# Stepwise replacements in a nanobody against a Moraxellaceae PIN domain-containing protein

The target was a PIN domain-containing protein from Moraxellaceae.

Target sequence: MYLLDTHIVIWLAQEPQKLNERLKALLLNKSIKVYFSTVNLWEVAIKKALGKADFDIDVKLLYQHLIENWYVQLPVLSRHCLLVQNLPLYHKDPFDKLIIAQTMSENFTLITKDTIIPQYPNLKLF

Starting nanobody, numbered sequentially: QVQLVESGGGLVQVGGSLRLSCVVSGSSLTLSPVGWYRQAPGKRREMVADIRNFLQIVYAGSVKGRFTISRDNAKKTSYLQMNNVKPEDTGVYYCRLQRGGEYWGQGTQVTVSS

All structures and binding effects described here were computed, not measured.

## Step 1: N to V at position 53

In CDR2, N53 lay against the target's H65 and N69, hydrogen-bonding to H65. With valine, predicted affinity was higher, and this design became the parent. V53 kept only the packing on H65, so that hydrogen bond was apparently dispensable.

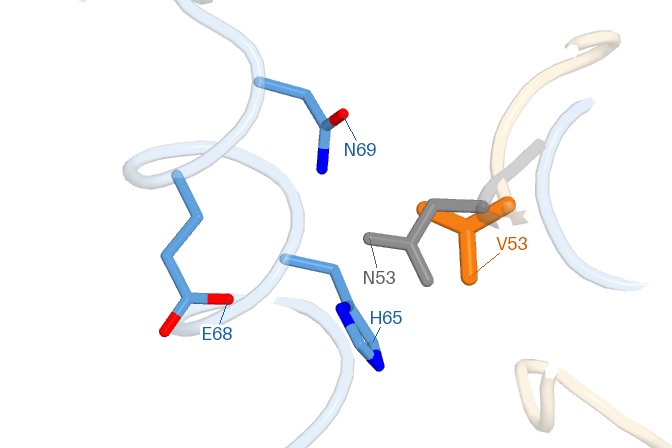
N to V at position 53 near target H65 and N69, with the old side chain gray, the new orange and target residues blue. These views use one predicted model apiece and draw its polar contacts as dashes; a bond that most other predictions lack is treated as absent in the text.

## Step 2: S to H at position 28, L to Q at 31, V to S at 53

In CDR1, S28 hydrogen-bonded to target D56 and L31 touched target A13, L61, L62 and H65; the binder's V53 also met H65. The combination gave higher predicted affinity and was kept.

H28 rested on target D56, Q31 bonded to the backbone of target D58, and S53 bonded to target E68 and N69. These polar contacts may have outweighed the hydrogen bonds lost to D56 and H65, though no replacement was isolated.

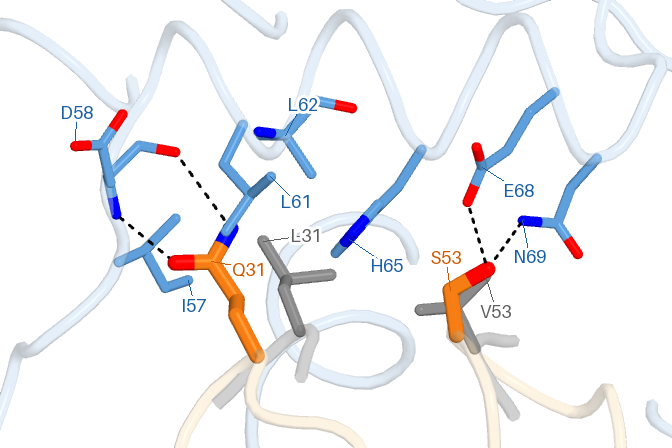
L to Q at position 31 and V to S at 53, near target D58, H65 and N69.

## Step 3: T to Y at position 30, Q to V at 31, S to N at 53

T30 touched target Q14, D56 and I57, while Q31 and S53 made their newly gained hydrogen bonds. Predicted affinity was far lower, and no reliable complex emerged. Tyrosine may have been too bulky, and valine's side chain cannot hydrogen-bond.

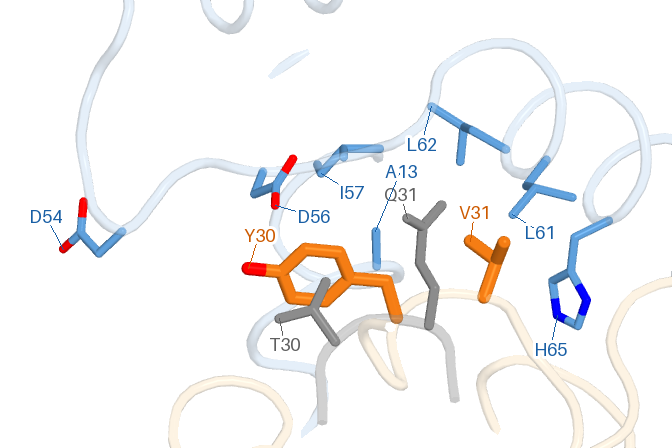
T to Y at position 30 and Q to V at 31, near target D56 and I57.

## Step 4: Q to F at position 31, S to H at 53, L to W at 55

Q31 and S53 both contacted target H65, and L55 sat among target L12, L19, K24, L27 and L28. The variant had much lower predicted affinity and could not be placed with confidence. Three larger rings may have overcrowded the interface.

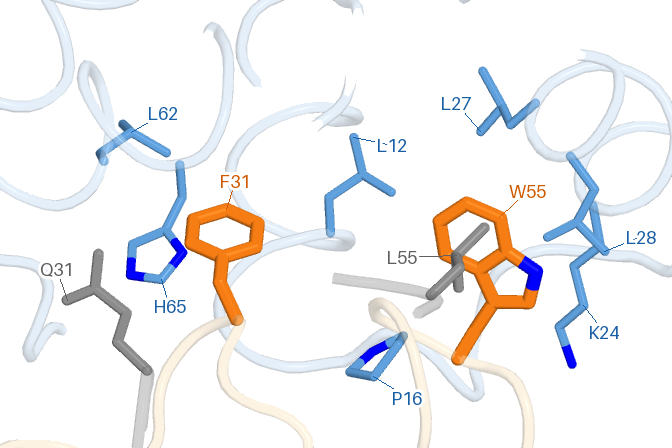
L to W at position 55 and Q to F at 31, near target L12, L27 and H65.

## Step 5: T to D at position 30, S to G at 53, F to M at 54

T30 lay beside target D56, S53 bonded to target E68 and N69, and F54 covered target L12, A13, L62, H65, L66, N69 and Y71. Predicted affinity came out far lower, with the binding geometry uncertain. Charge repulsion from D56 and loss of the serine hydroxyl were both plausible causes.

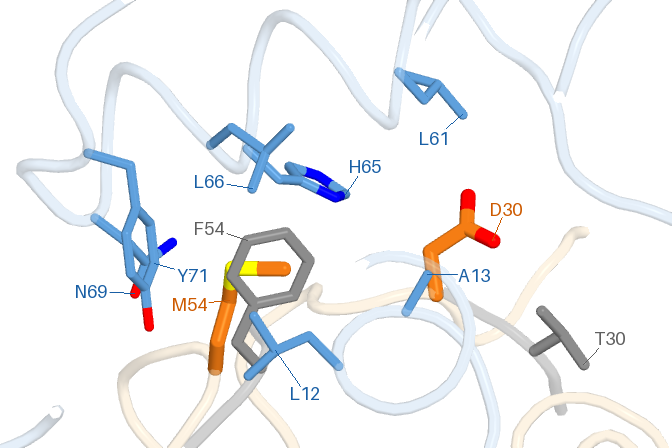
F to M at position 54 and T to D at 30, with target L12, H65 and L66.

## Step 6: L to I at position 29, S to F at 32, F to L at 54

The binder's L29 and S32 had no persistent target contacts, whereas F54 occupied its largely hydrophobic patch. Predicted affinity was higher, and all three replacements were carried forward.

F32 reached target L61, and L54 retained every partner except target L62, although a few contacts elsewhere lapsed. The new packing on L61 may have helped, as may a smaller residue at 54.

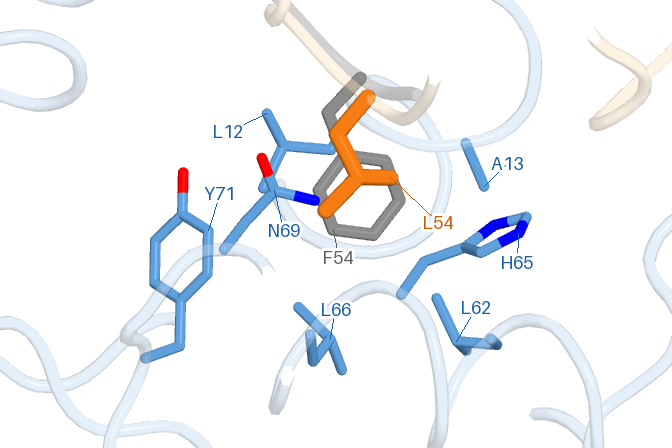
F to L at position 54, among target L12, L62, L66 and Y71.

## Step 7: L to Y at position 55

In this parent, L55 nestled against four target leucines: L12, L19, L27 and L28. Tyrosine alone made predicted affinity far lower and left no trustworthy pose. This aliphatic cluster probably could not accommodate a large ring with a polar tip.

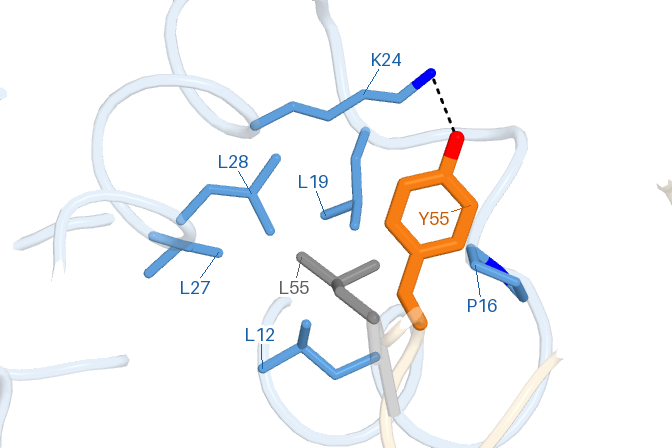
L to Y at position 55, among target L12, L19, L27 and L28.

## Step 8: Q to L at position 31, S to N at 53, L to F at 54

Q31 bonded to target D58, S53 bonded to target E68 and N69, and L54 lay in the patch around target L66. Restoring the starting residues gave much lower predicted affinity. The model was too uncertain to read, but those hydrogen bonds may have been missed.

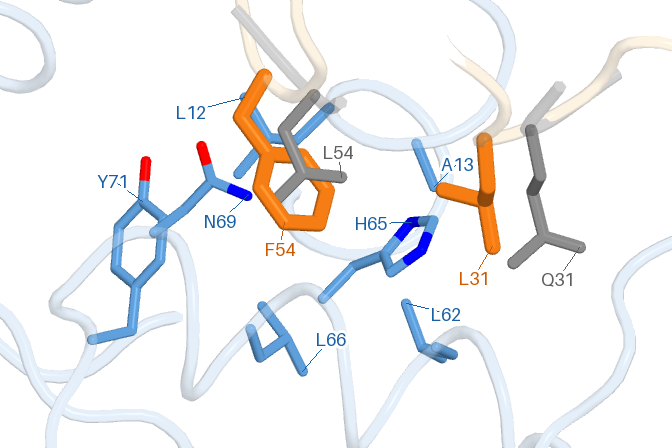
L to F at position 54 and Q to L at 31, near target L62, H65 and L66.

## Step 9: H to S at position 28, Q to L at 31, L to F at 54

H28 leaned on target D56, Q31 on target I57 and L61, and L54 on the L66 patch. Predicted affinity was lower. All three restored residues recovered their original contacts, but the bonds to target D58 and E68 disappeared, perhaps a poor exchange.

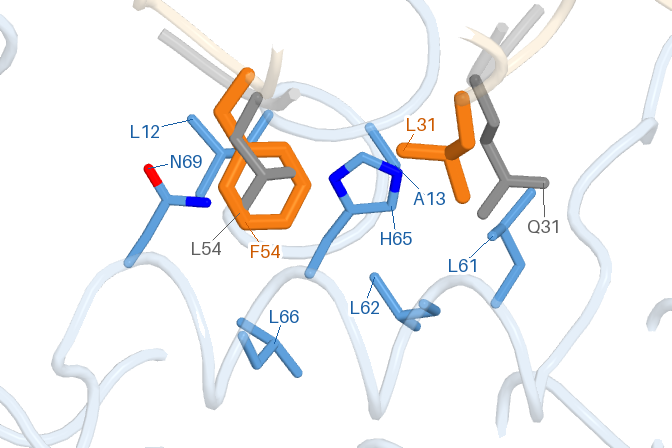
L to F at position 54 and Q to L at 31, near target A13, L61 and H65.

## Step 10: L to M at position 54, Q to D at 56, G to N at 100

L54 touched target L12, A13, H65, L66, N69 and Y71. The binder's Q56 only grazed target N69, and G100 in CDR3 made no lasting contact. With higher predicted affinity, this variant became the parent.

M54 kept target L12, H65, L66 and N69, the other two positions gained nothing, and S53 lost its bond to target E68. The contacts did not explain the improvement.

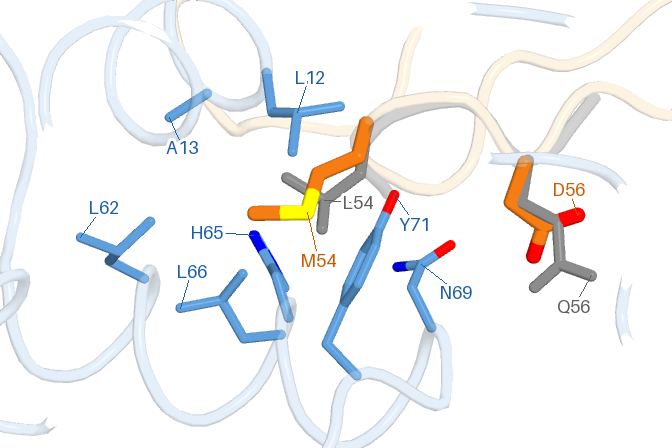
L to M at position 54 and Q to D at 56, near target L66 and N69.

## Step 11: T to N at position 30

T30 sat against target Q14 and D56. This single replacement left predicted affinity far lower. N30 gained a hydrogen bond to Q14 but lost touch with D56, suggesting that threonine's compact fit mattered more than an added bond.

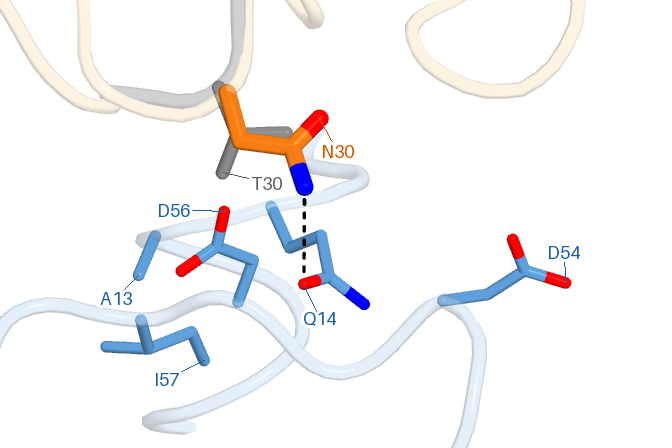
T to N at position 30, beside target Q14 and D56.

## Step 12: H to S at position 28, Q to L at 31, M to F at 54

H28 contacted target D56, Q31 held the backbone of target D58, and M54 sat in the L66 patch. Much lower predicted affinity followed. The original contacts returned, as in step 9, and again broader hydrophobic packing seemed not to repay what was lost, including the D58 bond.

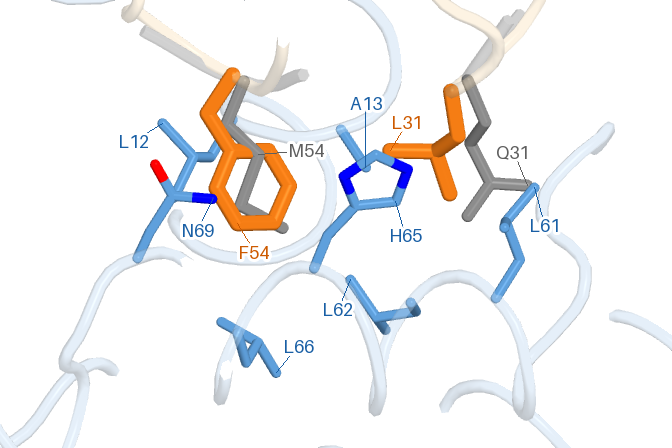
M to F at position 54 and Q to L at 31, near target L62, H65 and L66.

## Step 13: T to H at position 30, L to M at 55, D to H at 56

T30 met target Q14 and D56, L55 filled the leucine cluster, and the binder's own D56 brushed target N69. Predicted affinity was far lower. H30 bonded to the backbone of target D56 while M55 and H56 kept their predecessors' partners, so the contacts offered no clear cause.

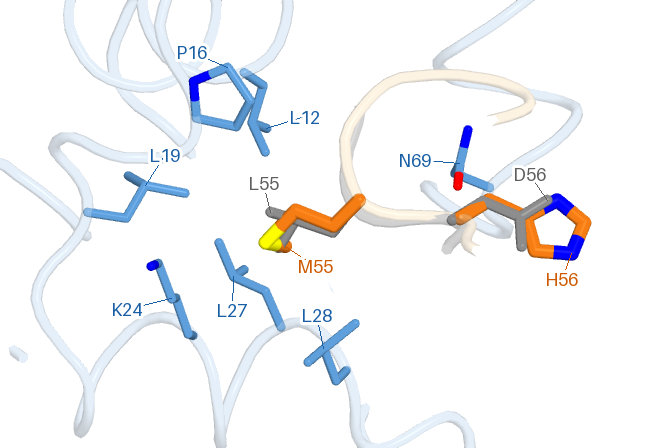
L to M at position 55 and D to H at 56, near target L27, L28 and N69.

## Step 14: S to T at position 53

S53 rested on target H65 and bonded to target N69. Threonine gave lower predicted affinity. It preserved both contacts, but Q31 lost its packing on target L61; the extra methyl may have nudged the neighbouring loop.

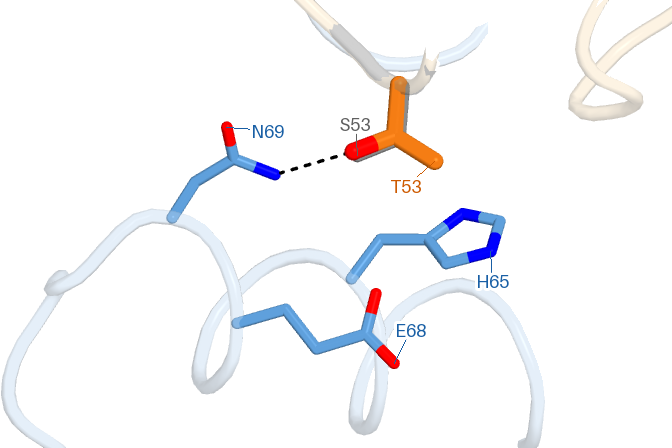
S to T at position 53, beside target H65, E68 and N69.

## Step 15: T to D at position 30, F to Q at 32, L to R at 55

T30 adjoined target D56, F32 now only skimmed target L61, and L55 occupied the leucine cluster. Predicted affinity was much lower, with no dependable pose. An acid beside an acid and a charge among leucines were both likely liabilities.

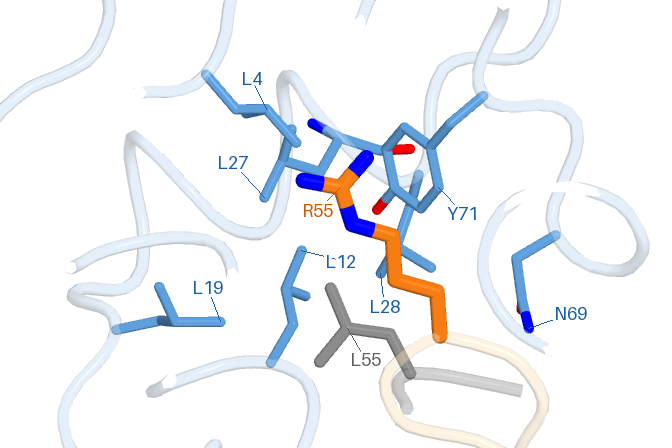
L to R at position 55, overlaid on the parent's pose, near target L12, L19 and L27.

## Step 16: H to S at position 28, F to R at 32, S to Y at 53

H28 touched target D56, F32 grazed target L61, and S53 met target H65 and N69. Together the replacements made predicted affinity far lower. S28 bonded to D56, R32 stayed marginal, and Y53 bonded to target E68 instead of N69. Tyrosine's bulk may have contributed.

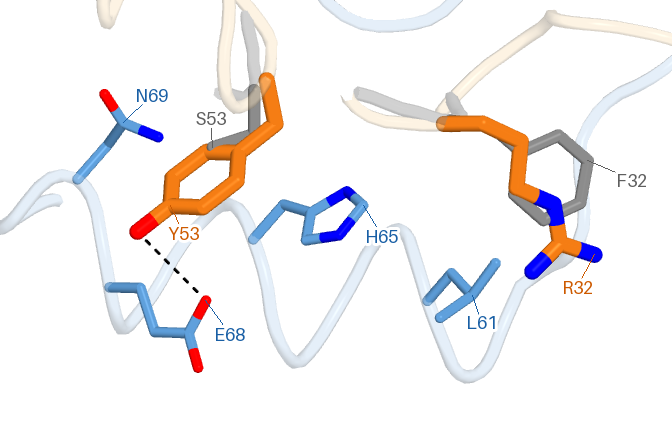
S to Y at position 53 and F to R at 32, near target L61 and E68.

## Step 17: T to I at position 30, S to T at 53, L to M at 55

T30 spanned target Q14 and D56, S53 bonded to target N69, and L55 lay among the leucines. The result was much lower predicted affinity. I30 lost Q14, while T53 and M55 kept the same partners. That loss may have compounded the cost of T53 seen in step 14.

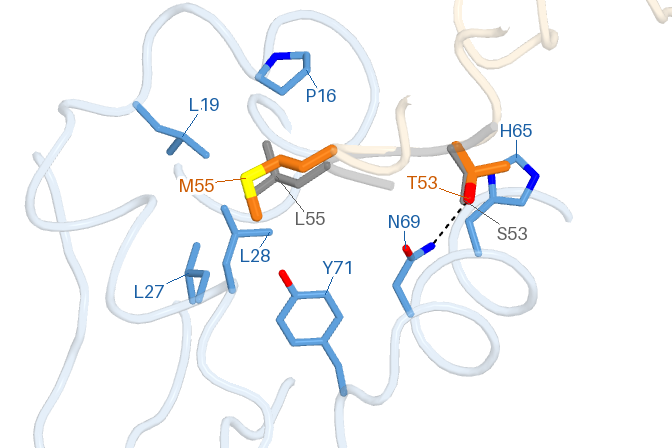
L to M at position 55 and S to T at 53, near target L27, H65 and N69.

## Step 18: T to K at position 30, L to F at 55, D to E at 56

T30 packed against target Q14 and D56, L55 against the leucine cluster, and binder D56 scarcely reached target N69. Predicted affinity was far lower, and the complex could not be modelled reliably. Larger side chains at 30 and 55 may not have fitted.

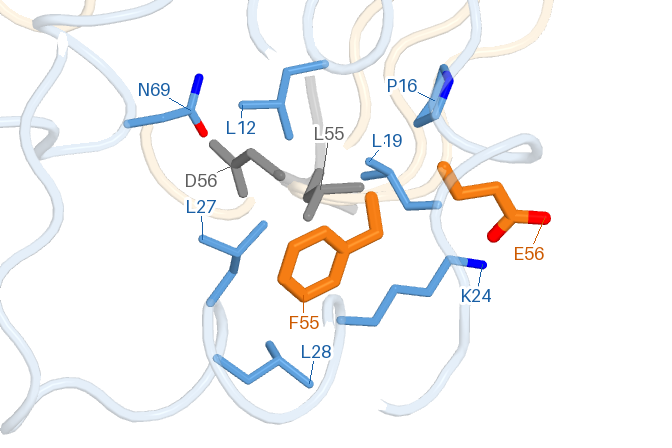
L to F at position 55 and D to E at 56, near target L19, L28 and N69.

## Step 19: M to Q at position 54

M54 lay against target L12, H65, L66 and N69. Glutamine brought much lower predicted affinity and no convincing pose. Since the two side chains are similar in size, the likely cost was burying a polar amide against leucines.

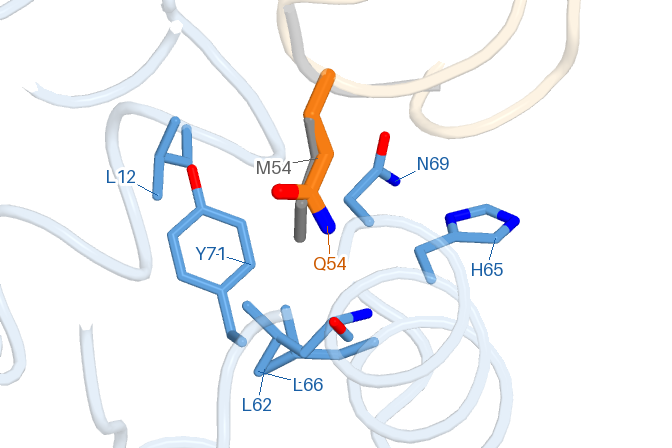
M to Q at position 54, among target L12, H65, L66 and N69.

## The resulting design and the target's preferences

The best design came from step 10, with far higher predicted affinity than the start. It carried H28, I29, Q31, F32, S53, M54, D56 and N100.

Final nanobody: QVQLVESGGGLVQVGGSLRLSCVVSGSHITQFPVGWYRQAPGKRREMVADIRSMLDIVYAGSVKGRFTISRDNAKKTSYLQMNNVKPEDTGVYYCRLQRNGEYWGQGTQVTVSS

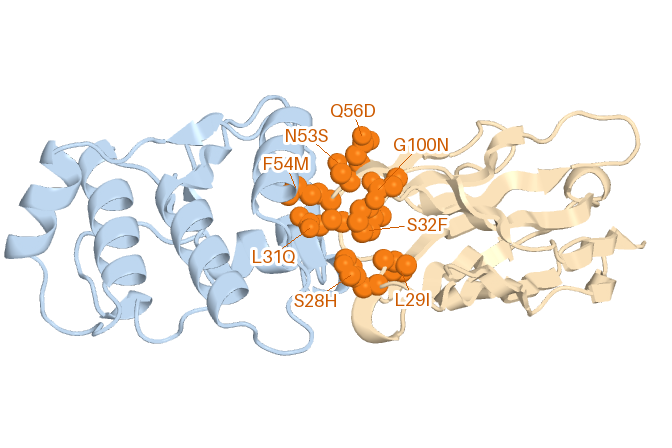
The final complex, with the target pale blue, the binder pale orange and side chains differing from the start as orange spheres.

The predictions favored an interface carried by CDR1 and CDR2, supported by a hydrogen bond from framework N73 to the backbone of target Q14. In CDR2, they favored leucine at 55 for the target's leucine cluster, a nonpolar residue such as methionine or leucine at 54, and a small serine at 53 bonding to target N69. In CDR1, they favored threonine at 30 against target Q14 and D56, along with histidine at 28 and glutamine at 31 reaching the backbone of target D58, although those last two were only tested in combinations.

The clearest things to avoid, judging from single replacements, were asparagine at 30, glutamine at 54, tyrosine at 55 and, less severely, threonine at 53. Every variant that gave up the binder's T30 or L55 had far lower predicted affinity, even when it gained hydrogen bonds.